The target is a redoxin family protein from Paenibacillus, or possibly one domain of it. Its binding site spans strands, helices and loops, mixing hydrophobic side chains with exposed backbone and some charges.

The target sequence is: MYVKFWASWCPICLAGLEEINNLSKEEKDFIVLTIVAPGYKNEKDTEAFKKWFSGVEEAPDLIVMLDEGGKIAEQFQVRGYPTSSYIDSNGMIVKTVPGHVDNKQIRESFATIK

The starting design, a 92-residue minibinder, is: DEEEDEEDEEESKKIKELYKKLKQLAEMLEKAVEKNKNKKSKKKTKSGAIALIKMLLKNKPLKVISEKKSIKFLKKIKDFIKRILKKVKKES

In silico complex, binder last:
């Protein structure tokens, strides 16, 4: 499972939304999801984020989960955005990478993750 | 009534059933991990999957555009939980 932590105010995150949306549509042997944290590190509150995201058209297939207050982000030790986290078939976090990663890097990481 | 409308209702029912099954599997996994955590202190690891699954059940994903894509995603989550649960039970 690949998890991308991002924020609506993060320009690098927004520039990468279409790329990660494309990965979400492709056939693969891992799950792709993304997480935003309303009310955490200057992110909009839940209702404001939902309204803002409804106008985002670059990522129509992207799974976006709400981590209100940033509890999951803290558990995954996210320090900045974007951050990628990789979960293996045992449910364990095996790698967390700060900064942008492209789809090729994501697929290469899962070639060695079981 | 058109068959297209009937098919759309059937997909919505499948999504509801998948969330119900996911809830059952998440509860089983949480109990199994708690039991094994007490027995296997040397294998203390962050169980990120449980936290994400609980968040998914509490705050369903935003912008699920297609019921087919929702079903496909939820089935992948179901299989992921089942695989983890099988491994956790094998350790007990």
């Amino acid at each position: 499972m690949y998890v991308k932590f991002w924020a609506s105010w993060c320009p690098i995150c927004l520039a990468g939304l279409e790329e990660i949306n494309n990965l979400s549509k492709e056939e693969k042997d891992f799950i792709v999801l993304t997480i935003v944290a309303p009310g955490y590190k200057n992110e909009k509150d839940t209702e404001a984020f939902k309204k803002w995201f409804s106008g985002v058209e670059e990522a129509p297939d992207l799974i976006v989960m709400l981590d209100e207050g940033g509890k999951i982000a803290e558990q995954f030790q996210v320090r900045g955005y974007p951050t990628s986290s990789y979960i293996d078939s045992n449910g364990m976090i095996v790698k967390t990478v700060p900064g942008h990663v492209d789809n090729k890097q994501i697929r290469e990481s899962f070639a060695t993750i079981k | 009534d058109e068959e297209e409308d009937e098919e759309d209702e059937e997909e919505s029912k499948k999504i509801k059933e998948l969330y119900k099954k996911l809830k059952q599997l998440a509860e089983m996994l949480e109990k199994a991990v708690e039991k094994n955590k007490n027995k296997k202190s040397k294998k203390k690891t962050k169980s990120g999957a449980i936290a994400l699954i609980k968040m998914l059940l509490k705050n369903k994903p935003l912008k699920v555009i297609s019921e087919k894509k929702s079903i496909k995603f939820l089935k992948k989550i179901k299989d992921f939980i089942k695989r983890i649960l099988k491994k956790v039970k094998k350790e007990s």

Every structure and outcome here is a computer's prediction, with nothing measured in the lab. Each mutant is compared with the template, the best design up to that point.

We begin with L56P and L62A. The binder's L56, in helix 2, touches target M65. Its loop residue L62 lies against target F49, K50, V64 and L66 and forms a backbone hydrogen bond with V64. Following these substitutions, the binder is predicted to bind far less tightly, and it finds no reliable placement. Proline disrupts helices, making it the likelier cause, though the pair is not separated.

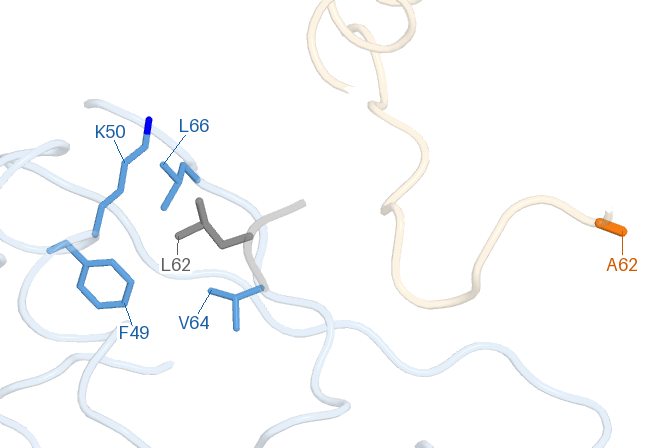
L62A is overlaid on the template's pose near target F49, K50, V64 and L66, with the old side chain gray, the new one orange and target residues blue. Each close-up shows one of several predicted models, with close polar atoms joined by dashes; a bond that most other predictions lack is treated as absent in the text.

Next come K76Q and F80V in helix 3. Binder K76 touches target I31 near the like charge of K28, while binder F80 meets target M1 and I31. With this pair, predicted binding gets worse. Q76 still touches I31, but V80 has no lasting contact. Losing the ring's reach probably outweighs any relief from repulsion.

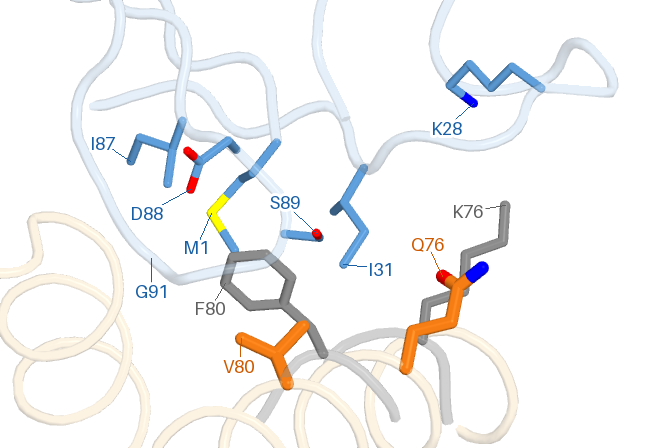
F80V and K76Q are shown with target M1, K28, I31 and nearby residues.

I65V shortens a binder loop residue that only grazes target P60 and D61. Modelled binding under I65V is preserved. The valine settles against target D61 and I63, with no clear benefit, and the template stays.

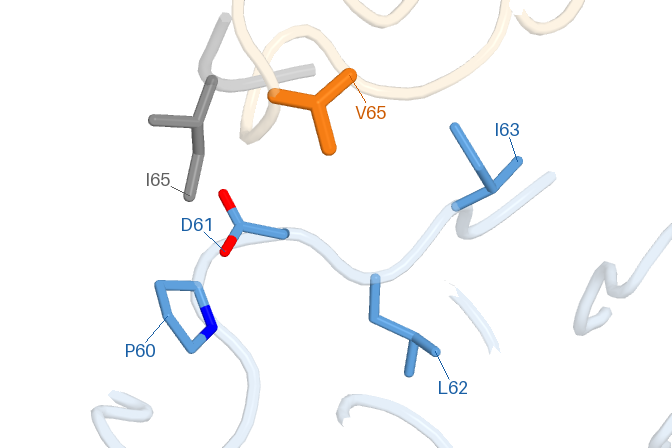
I65V is shown beside target P60, D61, L62 and I63.

L52I, L56W and F73Y alter binder residues that touch, respectively, target F76, M65, and both I31 and I63. If all three are made, binding is expected to be poorer. No dependable complex emerges. Tryptophan's bulk or tyrosine's hydroxyl may fit these hydrophobic surfaces badly, but the cause cannot be singled out.

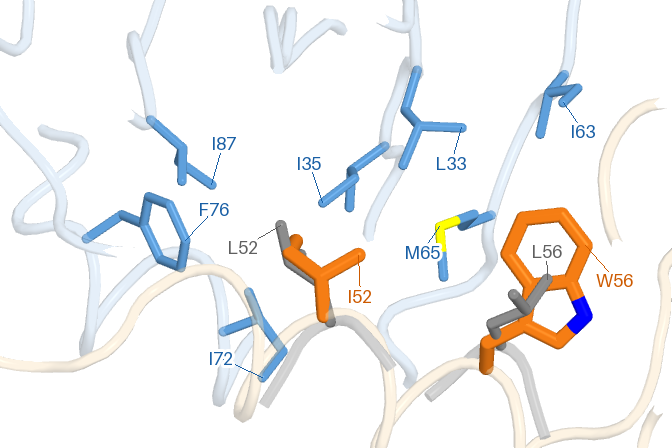
L52I and L56W are shown among target residues including I35, M65, I72 and F76.

The next mutant combines S47K, L62I and I65T. Binder S47 brushes target Q75, L62 holds the patch around target F49 and V64, and I65 skims target P60 and D61. Where these are made, computed affinity holds level. I62 keeps the backbone bond and adds target F53, K47 makes no consistent contact, and T65 remains marginal. Position 62 apparently accepts another aliphatic shape.

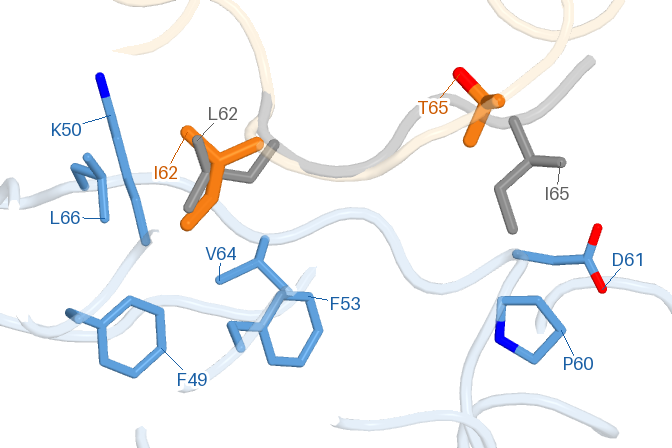
L62I and I65T are shown with target F49, K50, F53, P60, D61, V64 and L66.

S47A and R83E replace the binder serine near target Q75 and a helix 3 arginine with no regular partner. In this mutant, the predicted interaction is about the same. A47 has no stable contact and E83 just reaches target S89. Binder P61 picks up target M65, and binder K87 rests against target S89. Both substituted positions seem peripheral here.

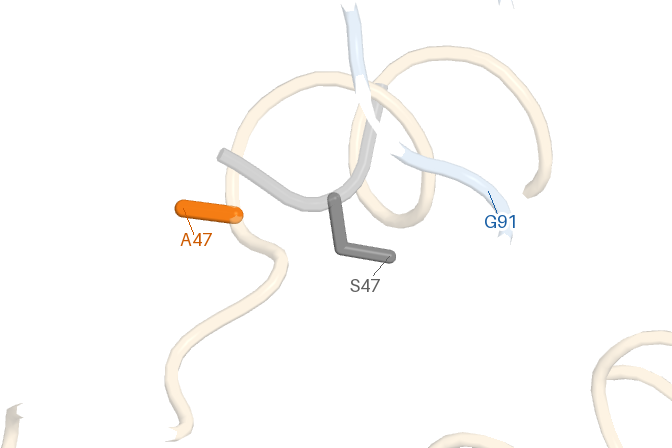
S47A is shown near target G91.

F73V and I77K change helix 3 residues that both touch target I31, with binder F73 also reaching target I63. Following them, the binder is expected to bind much less tightly, and its position becomes uncertain. Shrinking a ring while introducing a charge plausibly spoils the hydrophobic cover over I31.

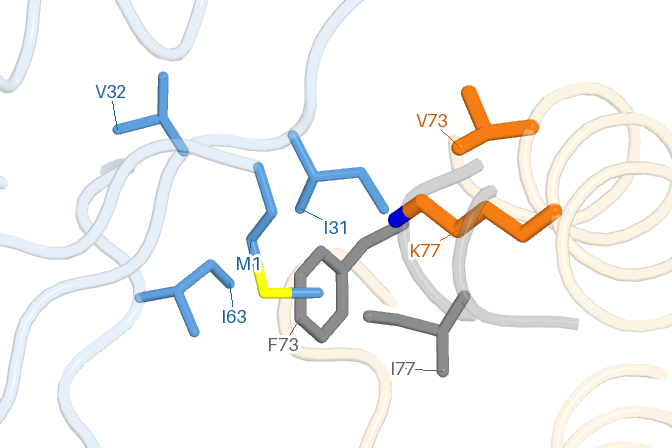
F73V and I77K are overlaid on the template's pose near target M1, I31, V32 and I63.

T45S removes a methyl group from a helix 2 residue resting on target M92. When it comes to this substitution, modelled binding stays where it was. Serine still touches M92, so the methyl seems dispensable.

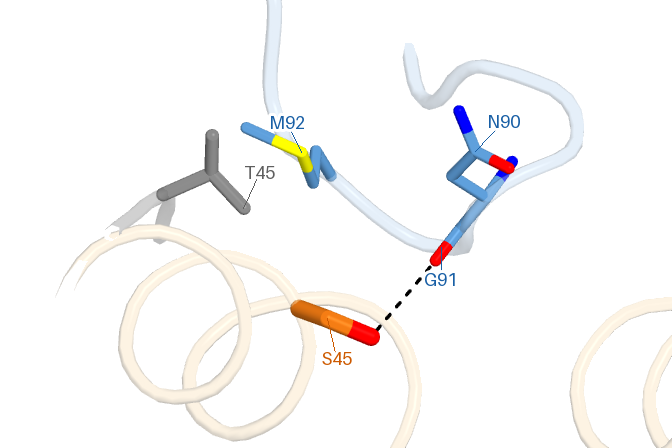
T45S is shown near target N90, G91 and M92, with the old binder overlaid on the new pose.

Now take L52I, L57A and L62V. Binder L52 touches target F76, L57 has no persistent target contact, and L62 sits by target F49 and V64. Predicted binding under these substitutions is improved, and this mutant becomes the template. I52 now reaches target V3, I35 and I72 as well as F76. V62 keeps the backbone bond and adds target F53, while A57 stays uninvolved. Binder A51 also gains target I72, though binder K87 loses its hydrogen bond to target S89. Fuller hydrophobic packing around I52 is an attractive explanation, but the three share the credit.

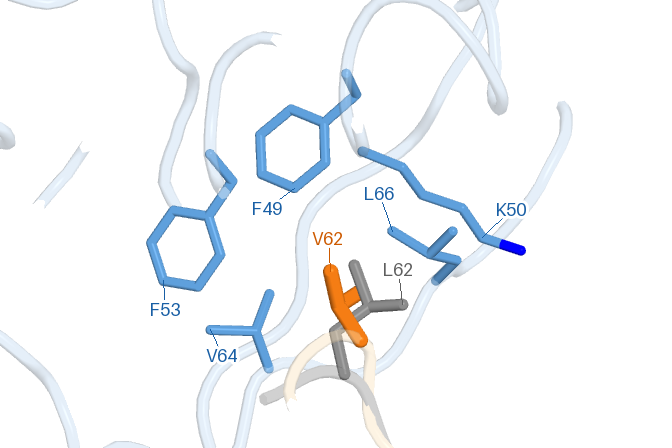
L62V is shown with target F49, K50, F53, V64 and L66.

K60M and F80H replace a binder loop lysine that brushes target M65 and the ring against target M1 and I31. If both are made, binding is predicted to be far poorer. Binder M60 makes no sustained contact, and H80 keeps only I31. Binder residues 47 to 49 gain hydrogen bonds to the backbone of target G91, but binder I52 loses target V3, I35 and I72. The smaller, more polar ring may let the binder shift, trading away valuable packing.

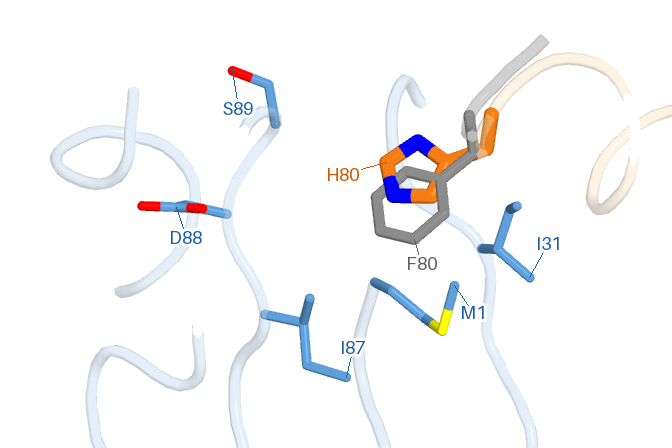
F80H is shown with target M1, I31, I87, D88 and S89.

I65V returns alongside K87Y. In this template, binder I65 touches target I63, and binder K87, in helix 3, lies against target N90 and hydrogen-bonds to it. Where both are made, computed affinity climbs, and both are carried forward. V65 touches target D61, while Y87 rests on N90 without the hydrogen bond. Since I65V alone was neutral, the tyrosine's flat face may be what helps, although that comparison used an earlier template.

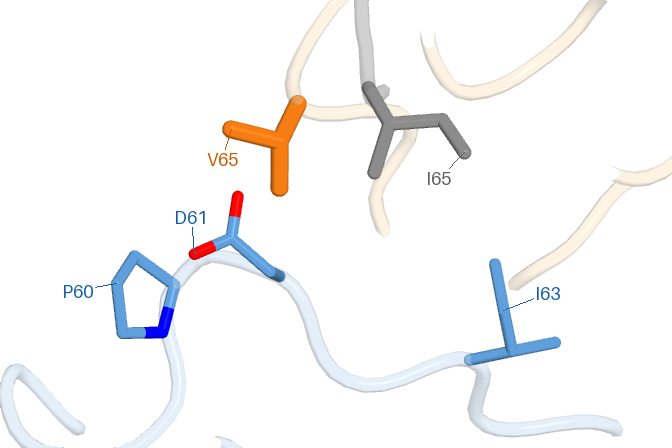
I65V is shown with target P60, D61 and I63.

I77A and F80R act on binder residues that touch target I31, with F80 also meeting target M1. In this mutant, the predicted interaction is greatly weakened, and no trustworthy arrangement appears. A likely reason is that alanine leaves a gap while arginine brings charge onto a hydrophobic patch.

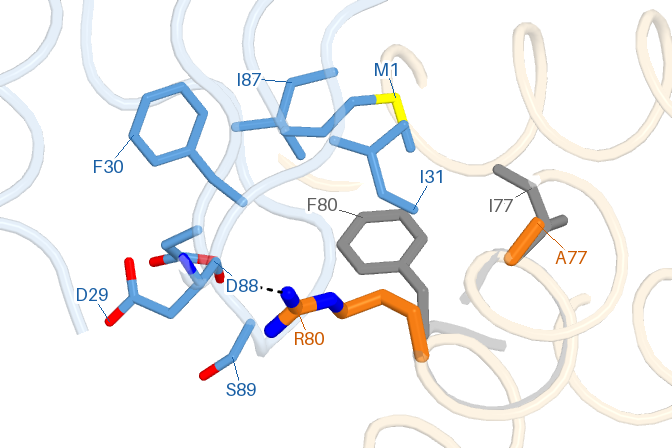
F80R and I77A are shown near target residues including M1, F30, I31 and I87.

L22I, in helix 1, and K46I, in helix 2, change binder residues with no firm target contact in the current template. Following them, the binder is expected to bind about as tightly as before. I22 stays out of the interface, I46 only skims target N90, G91 and M92, and binder F80 gains target I87. These light additions seem to matter little, and neither substitution is kept.

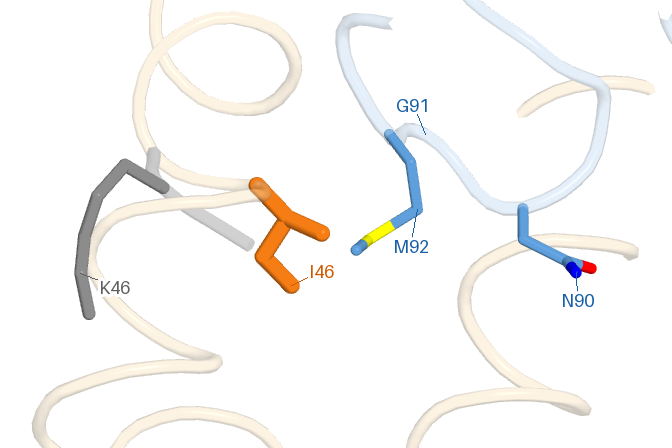
K46I is shown beside target N90, G91 and M92.

K63L replaces a binder loop lysine lying against target F53. With this substitution, modelled binding gets worse. The leucine touches target F49, K50 and F53, and binder I52 and F73 gain target M65 and L33, respectively. However, binder M55 loses target I35, L56 loses target L33, and P61 loses target I63. The local gain may unsettle packing elsewhere. Lysine can also hydrogen-bond to the backbone of target F53 and V56, as it does in the starting design, which leucine's side chain cannot.

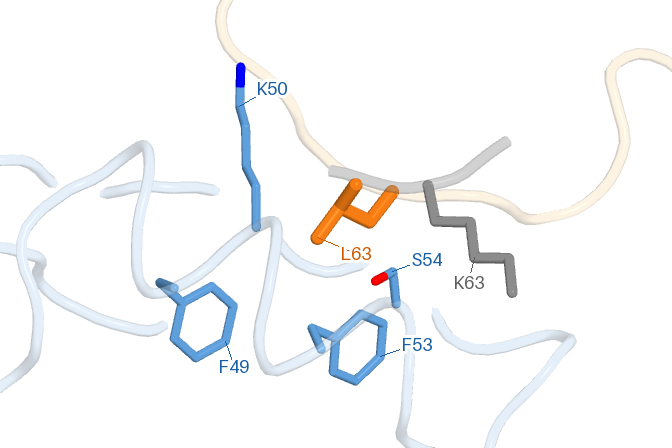
K63L is shown with target F49, K50, F53 and S54.

A49I enlarges a helix 2 residue touching target G91, and V62A trims the binder residue against target F49, K50, V64 and L66. Predicted binding under this pair is improved, giving a new template. I49 reaches target I87, and binder K63 gains target S54. A62 gives up K50 but keeps the rest, including the backbone bond. The new hydrophobic contact at 49 may drive the gain. Alanine's acceptance at 62 also points toward proline as the first mutant's problem.

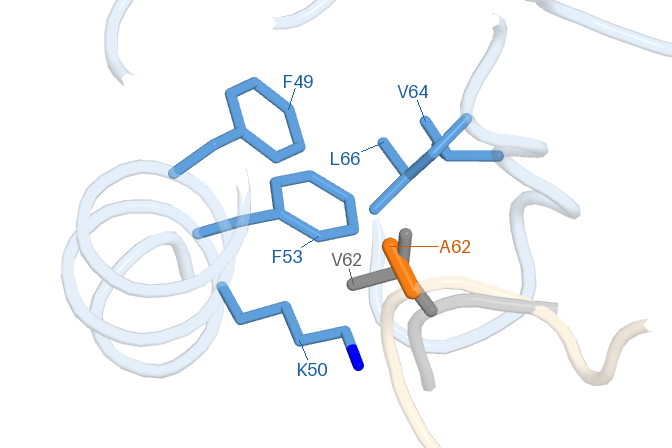
V62A is shown with target F49, K50, F53, V64 and L66.

T45Y puts a ring where the binder's threonine touches target M92 and I93. If it is made, binding is expected to be better, and the substitution is kept. Y45 lies over target G91 and M92 and hydrogen-bonds to the backbone of N90. Binder K44 gains target M92, and binder F80 gains target S89. Tyrosine probably suits this loop because it both covers the surface and offers a polar group.

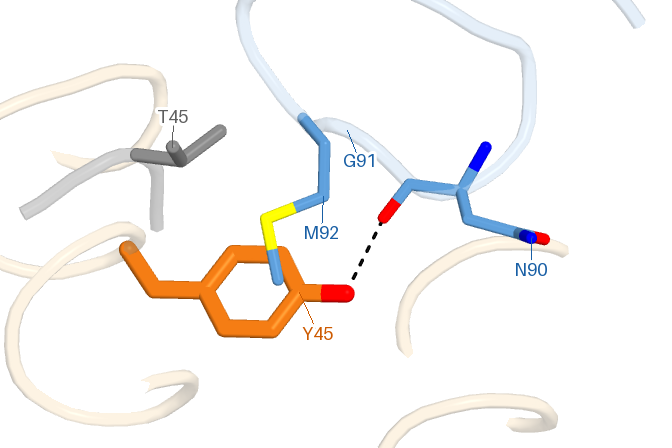
T45Y is shown near target N90, G91 and M92, with the old binder overlaid on the new pose.

G48L and K60R change a helix 2 glycine that grazes target F76 and I93 and the binder lysine brushing target M65. Where both are made, computed affinity slips. L48 presses against target Q75, F76 and I93, while R60 remains marginal. Binder Y45 loses target G91 and its bond to N90, and binder K44 loses target M92. The added bulk may lift this part of the helix off the target loop.

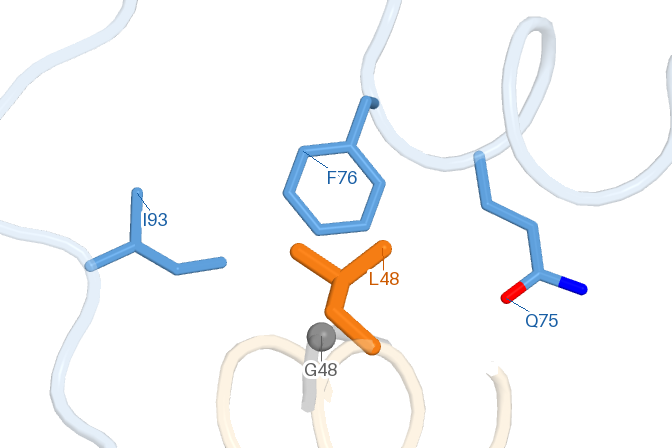
G48L is shown with target Q75, F76 and I93.

The best design overall carries T45Y, A49I, L52I, L57A, L62A, I65V and K87Y. It is predicted to bind far better than the starting design, with a confidently modelled interface.

Its sequence is: DEEEDEEDEEESKKIKELYKKLKQLAEMLEKAVEKNKNKKSKKKYKSGIIAIIKMLAKNKPAKVVSEKKSIKFLKKIKDFIKRILKYVKKES

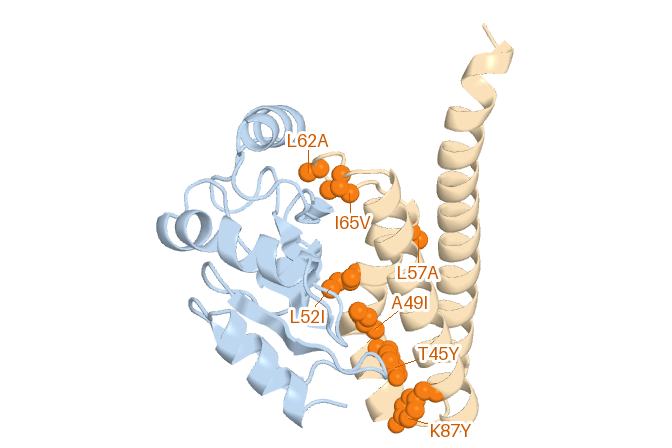
The final complex is shown with the target pale blue, the binder pale orange and side chains that differ from the start as orange spheres.

The predictions favor broad hydrophobic coverage of this target. On helix 2, that means binder I49 against target I87, I52 among target V3, I35, I72 and F76, and M55 and L56 around target M65. On helix 3, binder F73, I77 and F80 cover target I31, and every mutant altering them is predicted to bind less well, though always with more than one substitution present. The binder's loop does best with a backbone bond from position 62 to target V64, where a small aliphatic side chain suffices, and with lysine at 63 beside target F53. Tyrosines at binder positions 45 and 87 suit the target loop around N90. The predictions argue against proline or tryptophan at binder position 56, bulk at 48, leucine at 63, and smaller or more polar side chains in the hydrophobic trio over target I31, although only the leucine is tested on its own.